An arginine on a β-strand is the most distinctive residue of this site, a positive charge beside a patch of leucines, isoleucines and threonines. The target is the ChsH2 C-terminal OB-fold domain-containing protein from Terriglobia, possibly just one domain of it, and the design is a 91-residue minibinder.

Target sequence: MTGTVYTETTIYSPPEAFAGEAPYQLAIIHLDSGIRLTARIHGDPVRIGDRVALDEVHNSIHYFRKANLEVSHEHDPPRD

Starting binder: GKVSYYLFDVGEKAEKYIVKAKGKPKLKSVTAIDQNGNETPVKAELKNGKIIIDAKDLDNVTFEITLDKKATLTPDPSFKGAHYFFFKEVQ

Structure prediction before any mutation:
Amino acid sequence: MTGTVYTETTIYSPPEAFAGEAPYQLAIIHLDSGIRLTARIHGDPVRIGDRVALDEVHNSIHYFRKANLEVSHEHDPPRD
Amino acid sequence: GKVSYYLFDVGEKAEKYIVKAKGKPKLKSVTAIDQNGNETPVKAELKNGKIIIDAKDLDNVTFEITLDKKATLTPDPSFKGAHYFFFKEVQ
Repeated sequence: MTGTVYTETTIYSPPEAFAGEAPYQLAIIHLDSGIRLTARIHGDPVRIGDRVALDEVHNSIHYFRKANLEVSHEHDPPRD
Repeated sequence: GKVSYYLFDVGEKAEKYIVKAKGKPKLKSVTAIDQNGNETPVKAELKNGKIIIDAKDLDNVTFEITLDKKATLTPDPSFKGAHYFFFKEVQ
């Protein structure tokens, strides 16, 4: 499940349930399927237009992470 | 055109959100975007410079607020669920 960051914000003062996790990003992801959803970001910070992939779903929260596959392939050509 | 603004719900329930709108915009729509990809029209109205969003039974959503032009949106300080707005122009 992959998509593009449609918009995002950084949360510095979350609800108590997430207090130990701040700062973190919330985003709207525009999936390649055409659907938009509200999600959290894991790992490296993202910006509008970044490519992301689903990392995990936990307690009904979708967590996406930056998709870095193109960087790896630029250094090492594909092997058959 | 039109301009969209995003109100992120940080996981606290509220029955209503009140957003102050400077600049005398017209409200075109409010849509809730949930974590499953559902986009649901939300009952909302603009009266006396305030956008009143009926958020009953909505949780962990982002509200897309669409106006006819740019405006200054300020969340009502009495609600704790949404601390940040992003401005995004949609053509």

All structures and binding outcomes here are computed, and none comes from a measurement. Each variant is compared with the parent sequence, the best design up to that point, and its swaps are carried forward only where stated.

## Glu39Arg

Binder Glu39 forms a salt bridge with target Arg36. What happens when Glu39Arg reverses its charge?

Prediction: The modelled interface deteriorates sharply, and the binder has no reliable placement. The swap probably turns attraction to Arg36 into repulsion.

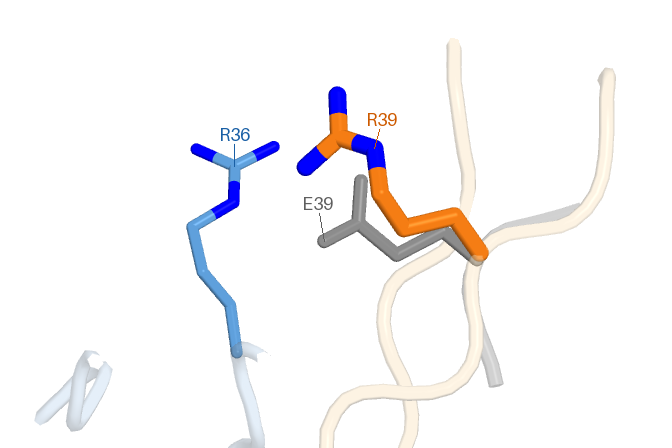
Glu39Arg overlaid on the parent's pose near target Arg36, with the old side chain gray, the new one orange and the target blue. The close-ups each come from a single predicted structure, whose polar contacts are dashed; the text goes by what most predictions agree on, which may be fewer bonds.

## Asp34Glu

Binder Asp34, in strand 3, makes a backbone-to-backbone hydrogen bond with target Thr38. Does the extra methylene of Asp34Glu matter?

Prediction: The swap is computed to be unfavorable. Glu34 only grazes target Arg36, Leu37 and Thr38, although binder Tyr84 picks up target Pro14. Since charge is unchanged, side-chain shape may influence how the backbone sits.

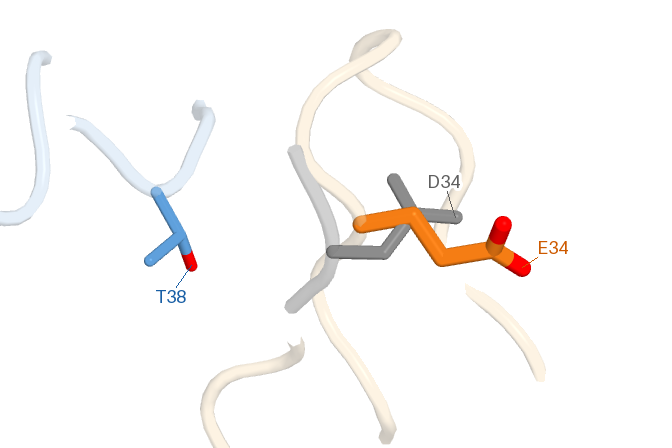
Asp34Glu with target Thr38.

## Glu64Leu

Binder Glu64, in strand 7, also forms a salt bridge with target Arg36. How does the nonpolar swap Glu64Leu fare?

Prediction: The modelled interaction gets weaker. Leu64 hardly reaches Arg36, and binder Tyr6 moves its hydrogen bond from target Tyr6 to that arginine. A neutral hydroxyl is probably a poor substitute for the lost charge.

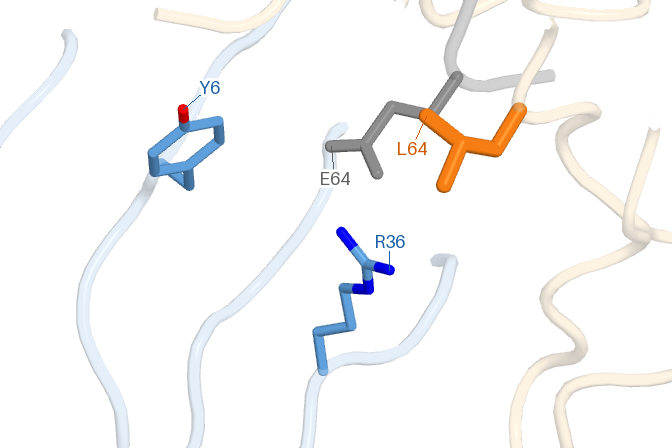
Glu64Leu with target Tyr6 and Arg36.

## Glu64Arg/Phe86Asn/Val90Leu

Binder Glu64 pairs with target Arg36, Phe86 rests on target Glu8 and Thr9, and Val90 brushes target Tyr6. What does Glu64Arg/Phe86Asn/Val90Leu do?

Prediction: It brings a large predicted loss, with no dependable bound arrangement. Repulsion between binder Arg64 and target Arg36 is plausible, but this variant cannot separate the three swaps.

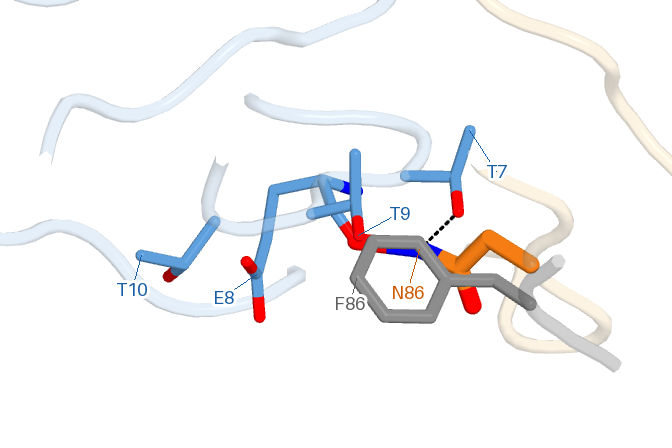
Phe86Asn with target Thr7, Glu8, Thr9 and Thr10.

## Gln35Asn/Glu39Lys/Phe86Glu

Binder Gln35 lies against target Thr38 and Ile61, its backbone hydrogen-bonded to His62. Binder Glu39 pairs with target Arg36, and Phe86 covers target Glu8 and Thr9. What follows from Gln35Asn/Glu39Lys/Phe86Glu?

Prediction: The combination is predicted to destabilize the complex greatly, leaving its geometry uncertain. Lysine near target Arg36 and glutamate near target Glu8 could both introduce repulsion, though neither is tested alone.

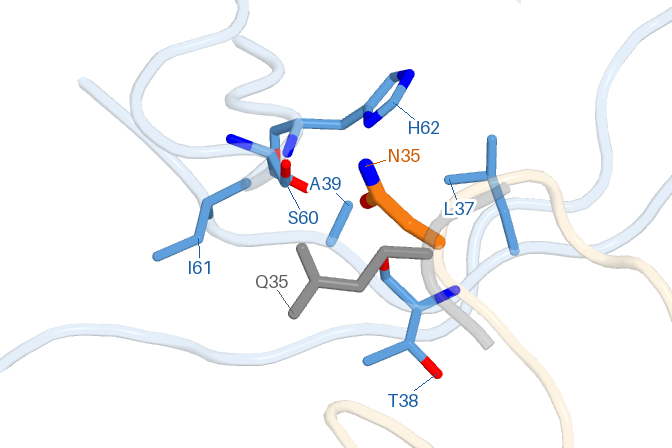
Gln35Asn overlaid on the parent's pose, with target residues including Thr38, Ile61 and His62.

## Glu64Val

What if Glu64Val replaces the binder's salt bridge to target Arg36 from strand 7 with a residue that favors β-strands?

Prediction: The modelled interface deteriorates, and the binder cannot be placed with confidence. As with leucine, the missing negative charge is the likely cause.

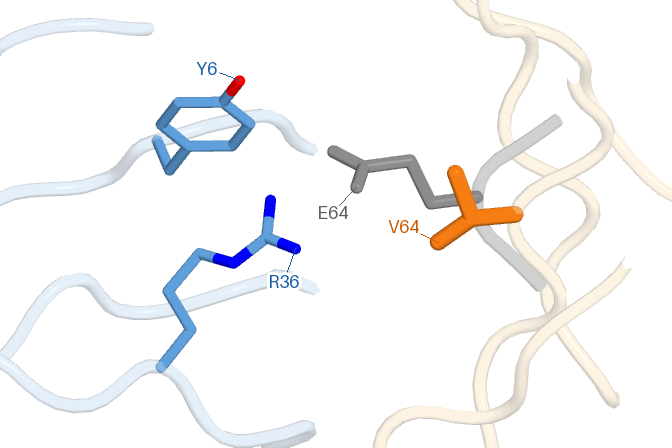
Glu64Val with target Tyr6 and Arg36.

## Val10Leu

Binder Val10 sits in a loop against target Ile11 and Pro15. What comes of lengthening it with Val10Leu?

Prediction: The modelled interface improves, and this variant becomes the parent sequence. Leu10 now meets target Leu26 and Thr38, suggesting that its extra reach suits the largely nonpolar face of the sheet. Binder Ile33 also gains contact with target Ile28, and Gln35 hydrogen-bonds to the backbone of target Ser60.

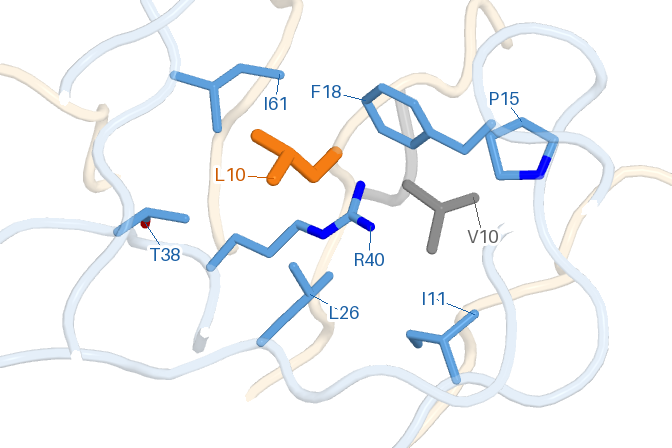
Val10Leu with target residues including Ile11, Pro15, Leu26 and Thr38.

## Gln35Val

Binder Gln35 touches target Thr38 and Ile61 and hydrogen-bonds to Ser60 and His62. How does the smaller, nonpolar side chain of Gln35Val do in this loop?

Prediction: The result is a predicted gain, and the swap is kept. Val35 retains the Thr38 contact and its own backbone bond to His62. The contacts do not explain the gain, but the glutamine's side-chain bonds appear dispensable.

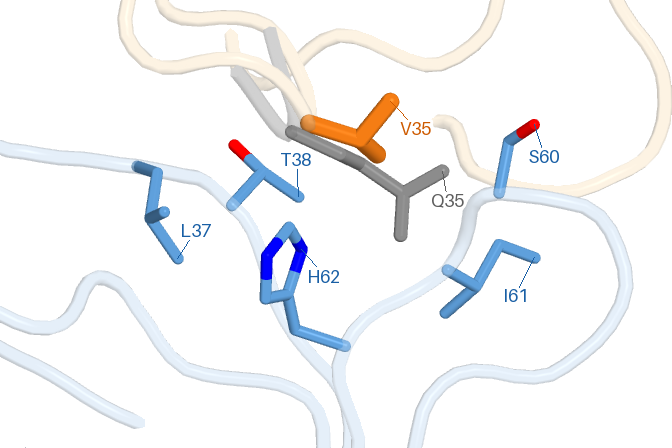
Gln35Val with target Leu37, Thr38, Ser60, Ile61 and His62.

## Glu64Arg

Binder Glu64 still pairs with target Arg36. What does Glu64Arg do by itself?

Prediction: It is computed to be strongly unfavorable, and no trustworthy pose emerges. The penalty is larger than for the earlier neutral swaps, consistent with repulsion adding to the loss of a salt bridge.

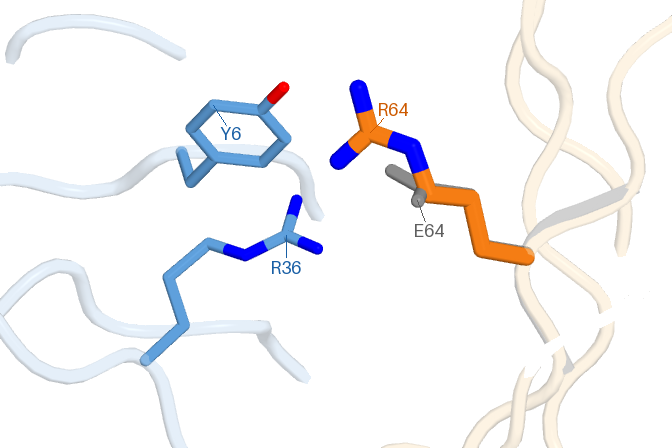
Glu64Arg overlaid on the parent's pose, with target Tyr6 and Arg36.

## Ile33Asn

Binder Ile33, in strand 3, lies against target Arg36 and Leu37 while its backbone hydrogen-bonds to Thr38. What is the effect of the polar swap Ile33Asn?

Prediction: The modelled interaction gets much weaker, with no well-defined docking. Asparagine likely gives up both nonpolar packing and isoleucine's preference for a strand.

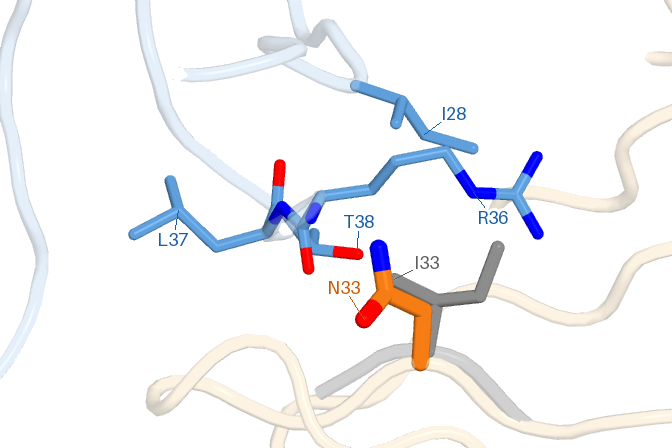
Ile33Asn overlaid on the parent's pose, with target Ile28, Arg36, Leu37 and Thr38.

## Ile33Pro/Glu64Arg/Phe85Ala

Binder Ile33 contacts target Arg36 through Thr38, Glu64 pairs with that arginine, and Phe85 has no consistent target partner. How does Ile33Pro/Glu64Arg/Phe85Ala compare?

Prediction: A large predicted loss results, and the binder's position is unresolved. Glu64Arg alone already causes a loss of this kind. Proline, lacking a backbone NH, may also disturb the strand, while the alanine's effect is unknown.

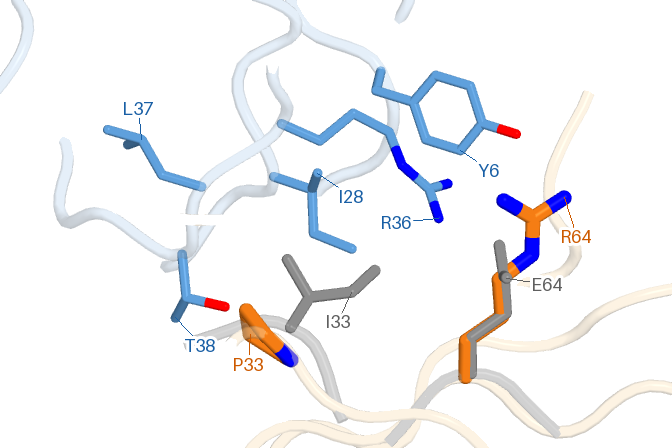
Ile33Pro/Glu64Arg overlaid on the parent's pose, with target residues including Arg36, Leu37 and Thr38.

## Asp34Ile

The backbone of binder Asp34 pairs with that of target Thr38. What changes with the branched, nonpolar side chain of Asp34Ile?

Prediction: The modelled interface deteriorates severely. Ile34 only skims target Arg36 and Leu37, the Thr38 bond disappears, and binder Val35 loses its backbone bond to target His62. Aspartate may help shape the end of this strand so that both bonds form.

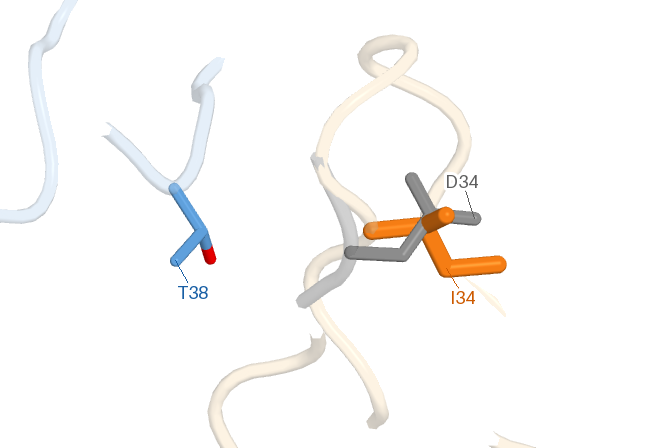
Asp34Ile with target Thr38.

## Glu12Tyr/Tyr84His/Phe86Asn

In the binder's loops, Glu12 rests on target Pro15, while Tyr84 and Phe86 now only brush target Thr9 and Thr7, respectively. What does Glu12Tyr/Tyr84His/Phe86Asn bring?

Prediction: The trio is predicted to stabilize the complex and joins the parent sequence. Tyr12 keeps the Pro15 contact and hydrogen-bonds to the backbone of target Ser13. Asn86 settles against target Thr9 and Ile11, while His84 makes no lasting contact.

Elsewhere, binder Lys88 gains a salt bridge with target Glu8, and target Tyr6 gains a hydrogen bond with binder Tyr6 and packing from Val90. This whole edge may fit more closely, but no single swap can take the credit.

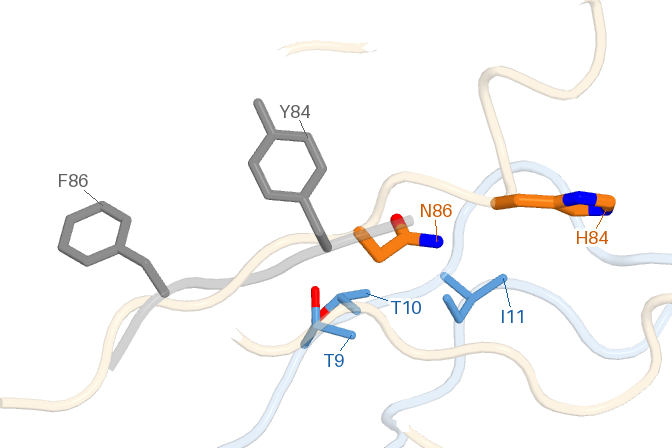
Tyr84His/Phe86Asn with target Thr9, Thr10 and Ile11, the old binder overlaid on the new pose.

## Tyr6Met

Binder Tyr6, in strand 1, lies against target Tyr6 and Thr7 and hydrogen-bonds to the former. What happens when Tyr6Met trades its ring for a flexible chain?

Prediction: The swap is computed to be unfavorable. Met6 touches the same residues without the hydrogen bond, which suggests that the tyrosine's hydroxyl contributes.

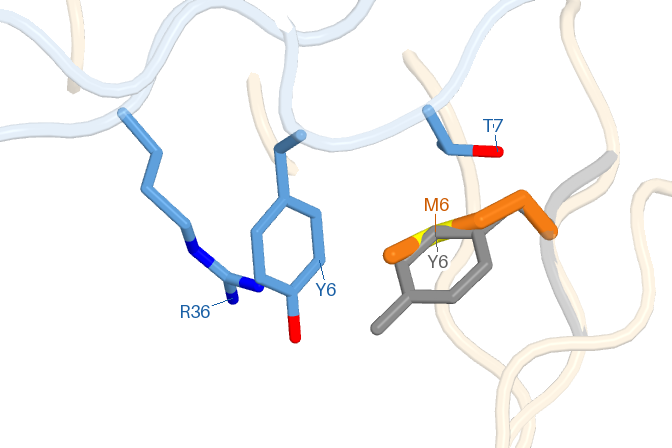
Binder Tyr6Met with target Tyr6, Thr7 and Arg36.

## Phe8Arg/Asp34Glu/Glu39Asn

Binder Phe8 spans two target strands, Thr7 to Thr9 and Leu26 to Ile28. Binder Asp34 bonds to the backbone of target Thr38, and Glu39 pairs with target Arg36. How does Phe8Arg/Asp34Glu/Glu39Asn fare?

Prediction: The modelled interaction gets far weaker. Arg8 scarcely reaches Leu26, and binder Tyr5 displaces its neighbor Tyr6 on target Tyr6 and Thr7. Glu34 keeps the backbone bond this time, and Asn39 hydrogen-bonds to Arg36. Losing the aromatic ring may shift strand 1, although the other swaps could share the blame.

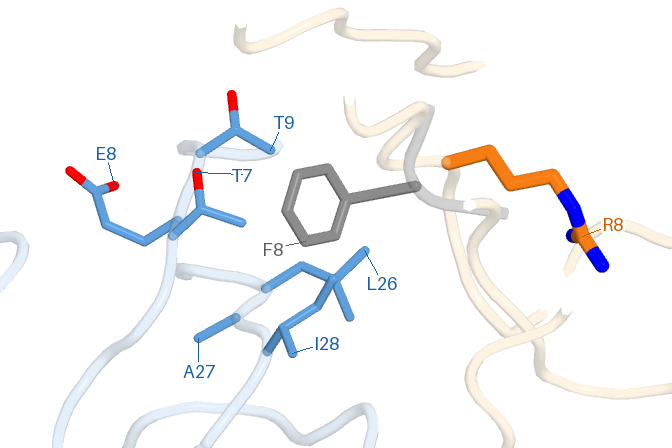
Phe8Arg with target Thr7 to Thr9 and Leu26 to Ile28.

## His83Thr

Binder His83 leans on target Ser13, loop against loop. Does the smaller side chain of His83Thr make a difference?

Prediction: The modelled interface is about as good as before, and the parent sequence stays. Thr83 has no persistent partner, and binder Asn86 loses touch with target Ile11, so these contacts probably contribute little.

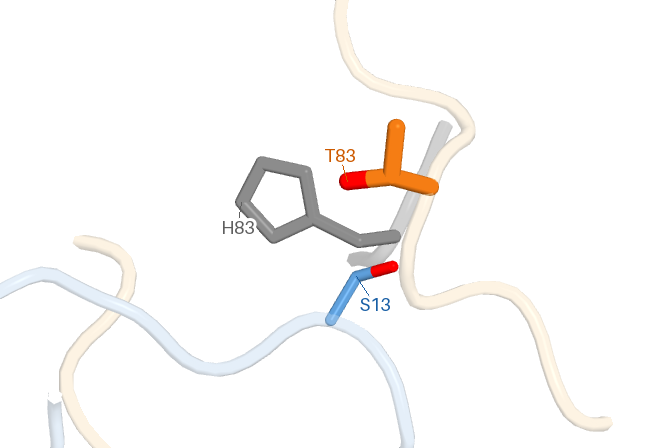
His83Thr with target Ser13.

## Gly37Trp

Binder Gly37, in strand 4, makes only glancing contact with target Ile35, Arg36 and Leu37. What does the large ring of Gly37Trp do?

Prediction: It is predicted to destabilize the complex. Trp37 reaches target Met1, Ile35, Leu37 and His62. However, binder Leu10 loses the contacts it has in the parent with target Phe18 and Ile61, and binder Thr62 loses its backbone bond to target Thr38. The added bulk may lever the binder away from better contacts.

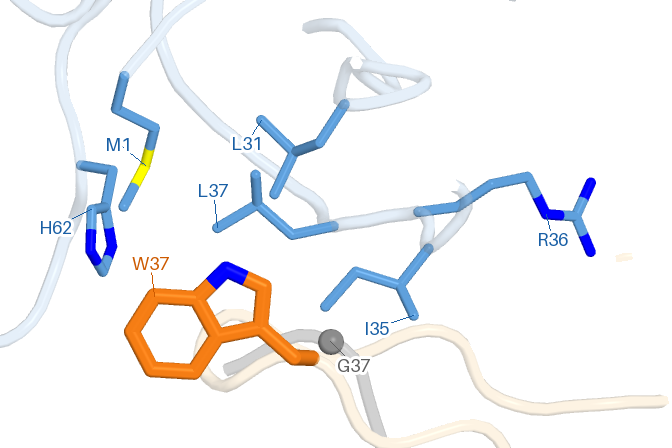
Gly37Trp with target residues including Met1, Ile35, Leu37 and His62.

## Tyr6Trp

Binder Tyr6 touches target Tyr6 and Thr7, with a hydrogen bond between the tyrosines. How does a larger aromatic, Tyr6Trp, compare?

Prediction: The outcome is a predicted loss. Trp6 adds contact with target Ile28 but lacks the hydrogen bond, and binder Val90 loses target Thr7. As with methionine, packing seems unable to replace the hydroxyl.

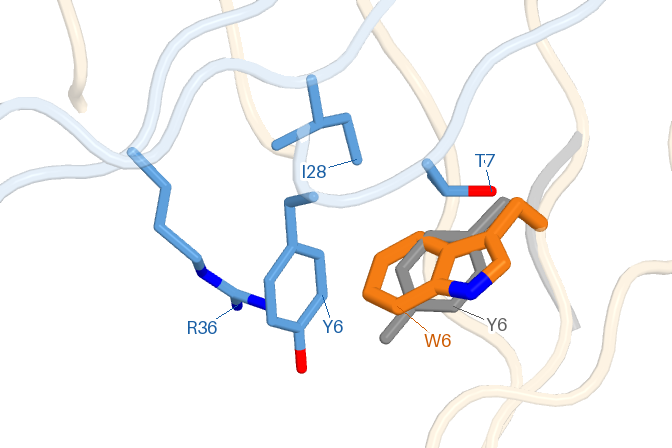
Binder Tyr6Trp with target Tyr6, Thr7, Ile28 and Arg36.

## Which design comes out best?

The best design carries Val10Leu/Glu12Tyr/Gln35Val/Tyr84His/Phe86Asn. It shows a large predicted gain over the start, and its interface is modelled with confidence.

Final binder: GKVSYYLFDLGYKAEKYIVKAKGKPKLKSVTAIDVNGNETPVKAELKNGKIIIDAKDLDNVTFEITLDKKATLTPDPSFKGAHHFNFKEVQ

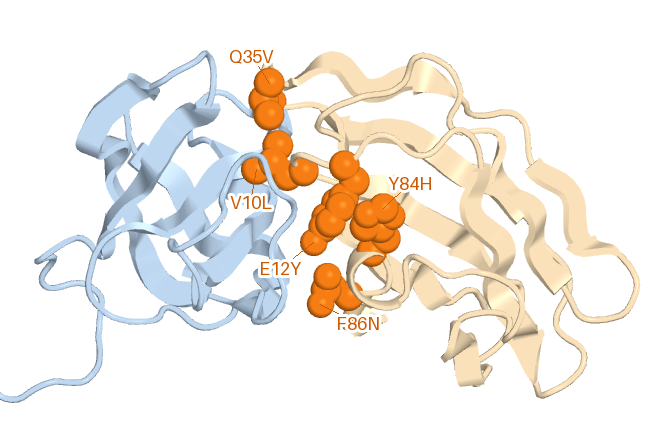
The final complex, with the target pale blue, the binder pale orange and side chains that differ from the start as orange spheres.

## What does this target want from a binder?

The predictions favor glutamates at binder positions 39 and 64, both paired with target Arg36. Nearby, they favor nonpolar Ile33, the short Asp34 and compact Val35, whose backbones hydrogen-bond to target Thr38 and His62.

Along the binder's first strand and the following loop, they favor a hydrogen-bonding tyrosine at 6 and a leucine at 10, which ends up against target Phe18, Leu26, Arg40 and Ile61. Binder Phe8 looks like an aromatic anchor, though it is never swapped alone. Tyr12, His84 and Asn86 are supported only as a group, and position 83 tolerates threonine.

The predictions disfavor positive charges facing target Arg36, nonpolar residues at binder position 64, asparagine at 33, larger side chains at 34 and tryptophan at 37. Extra contact is not expected to help when it costs existing hydrogen bonds and packing.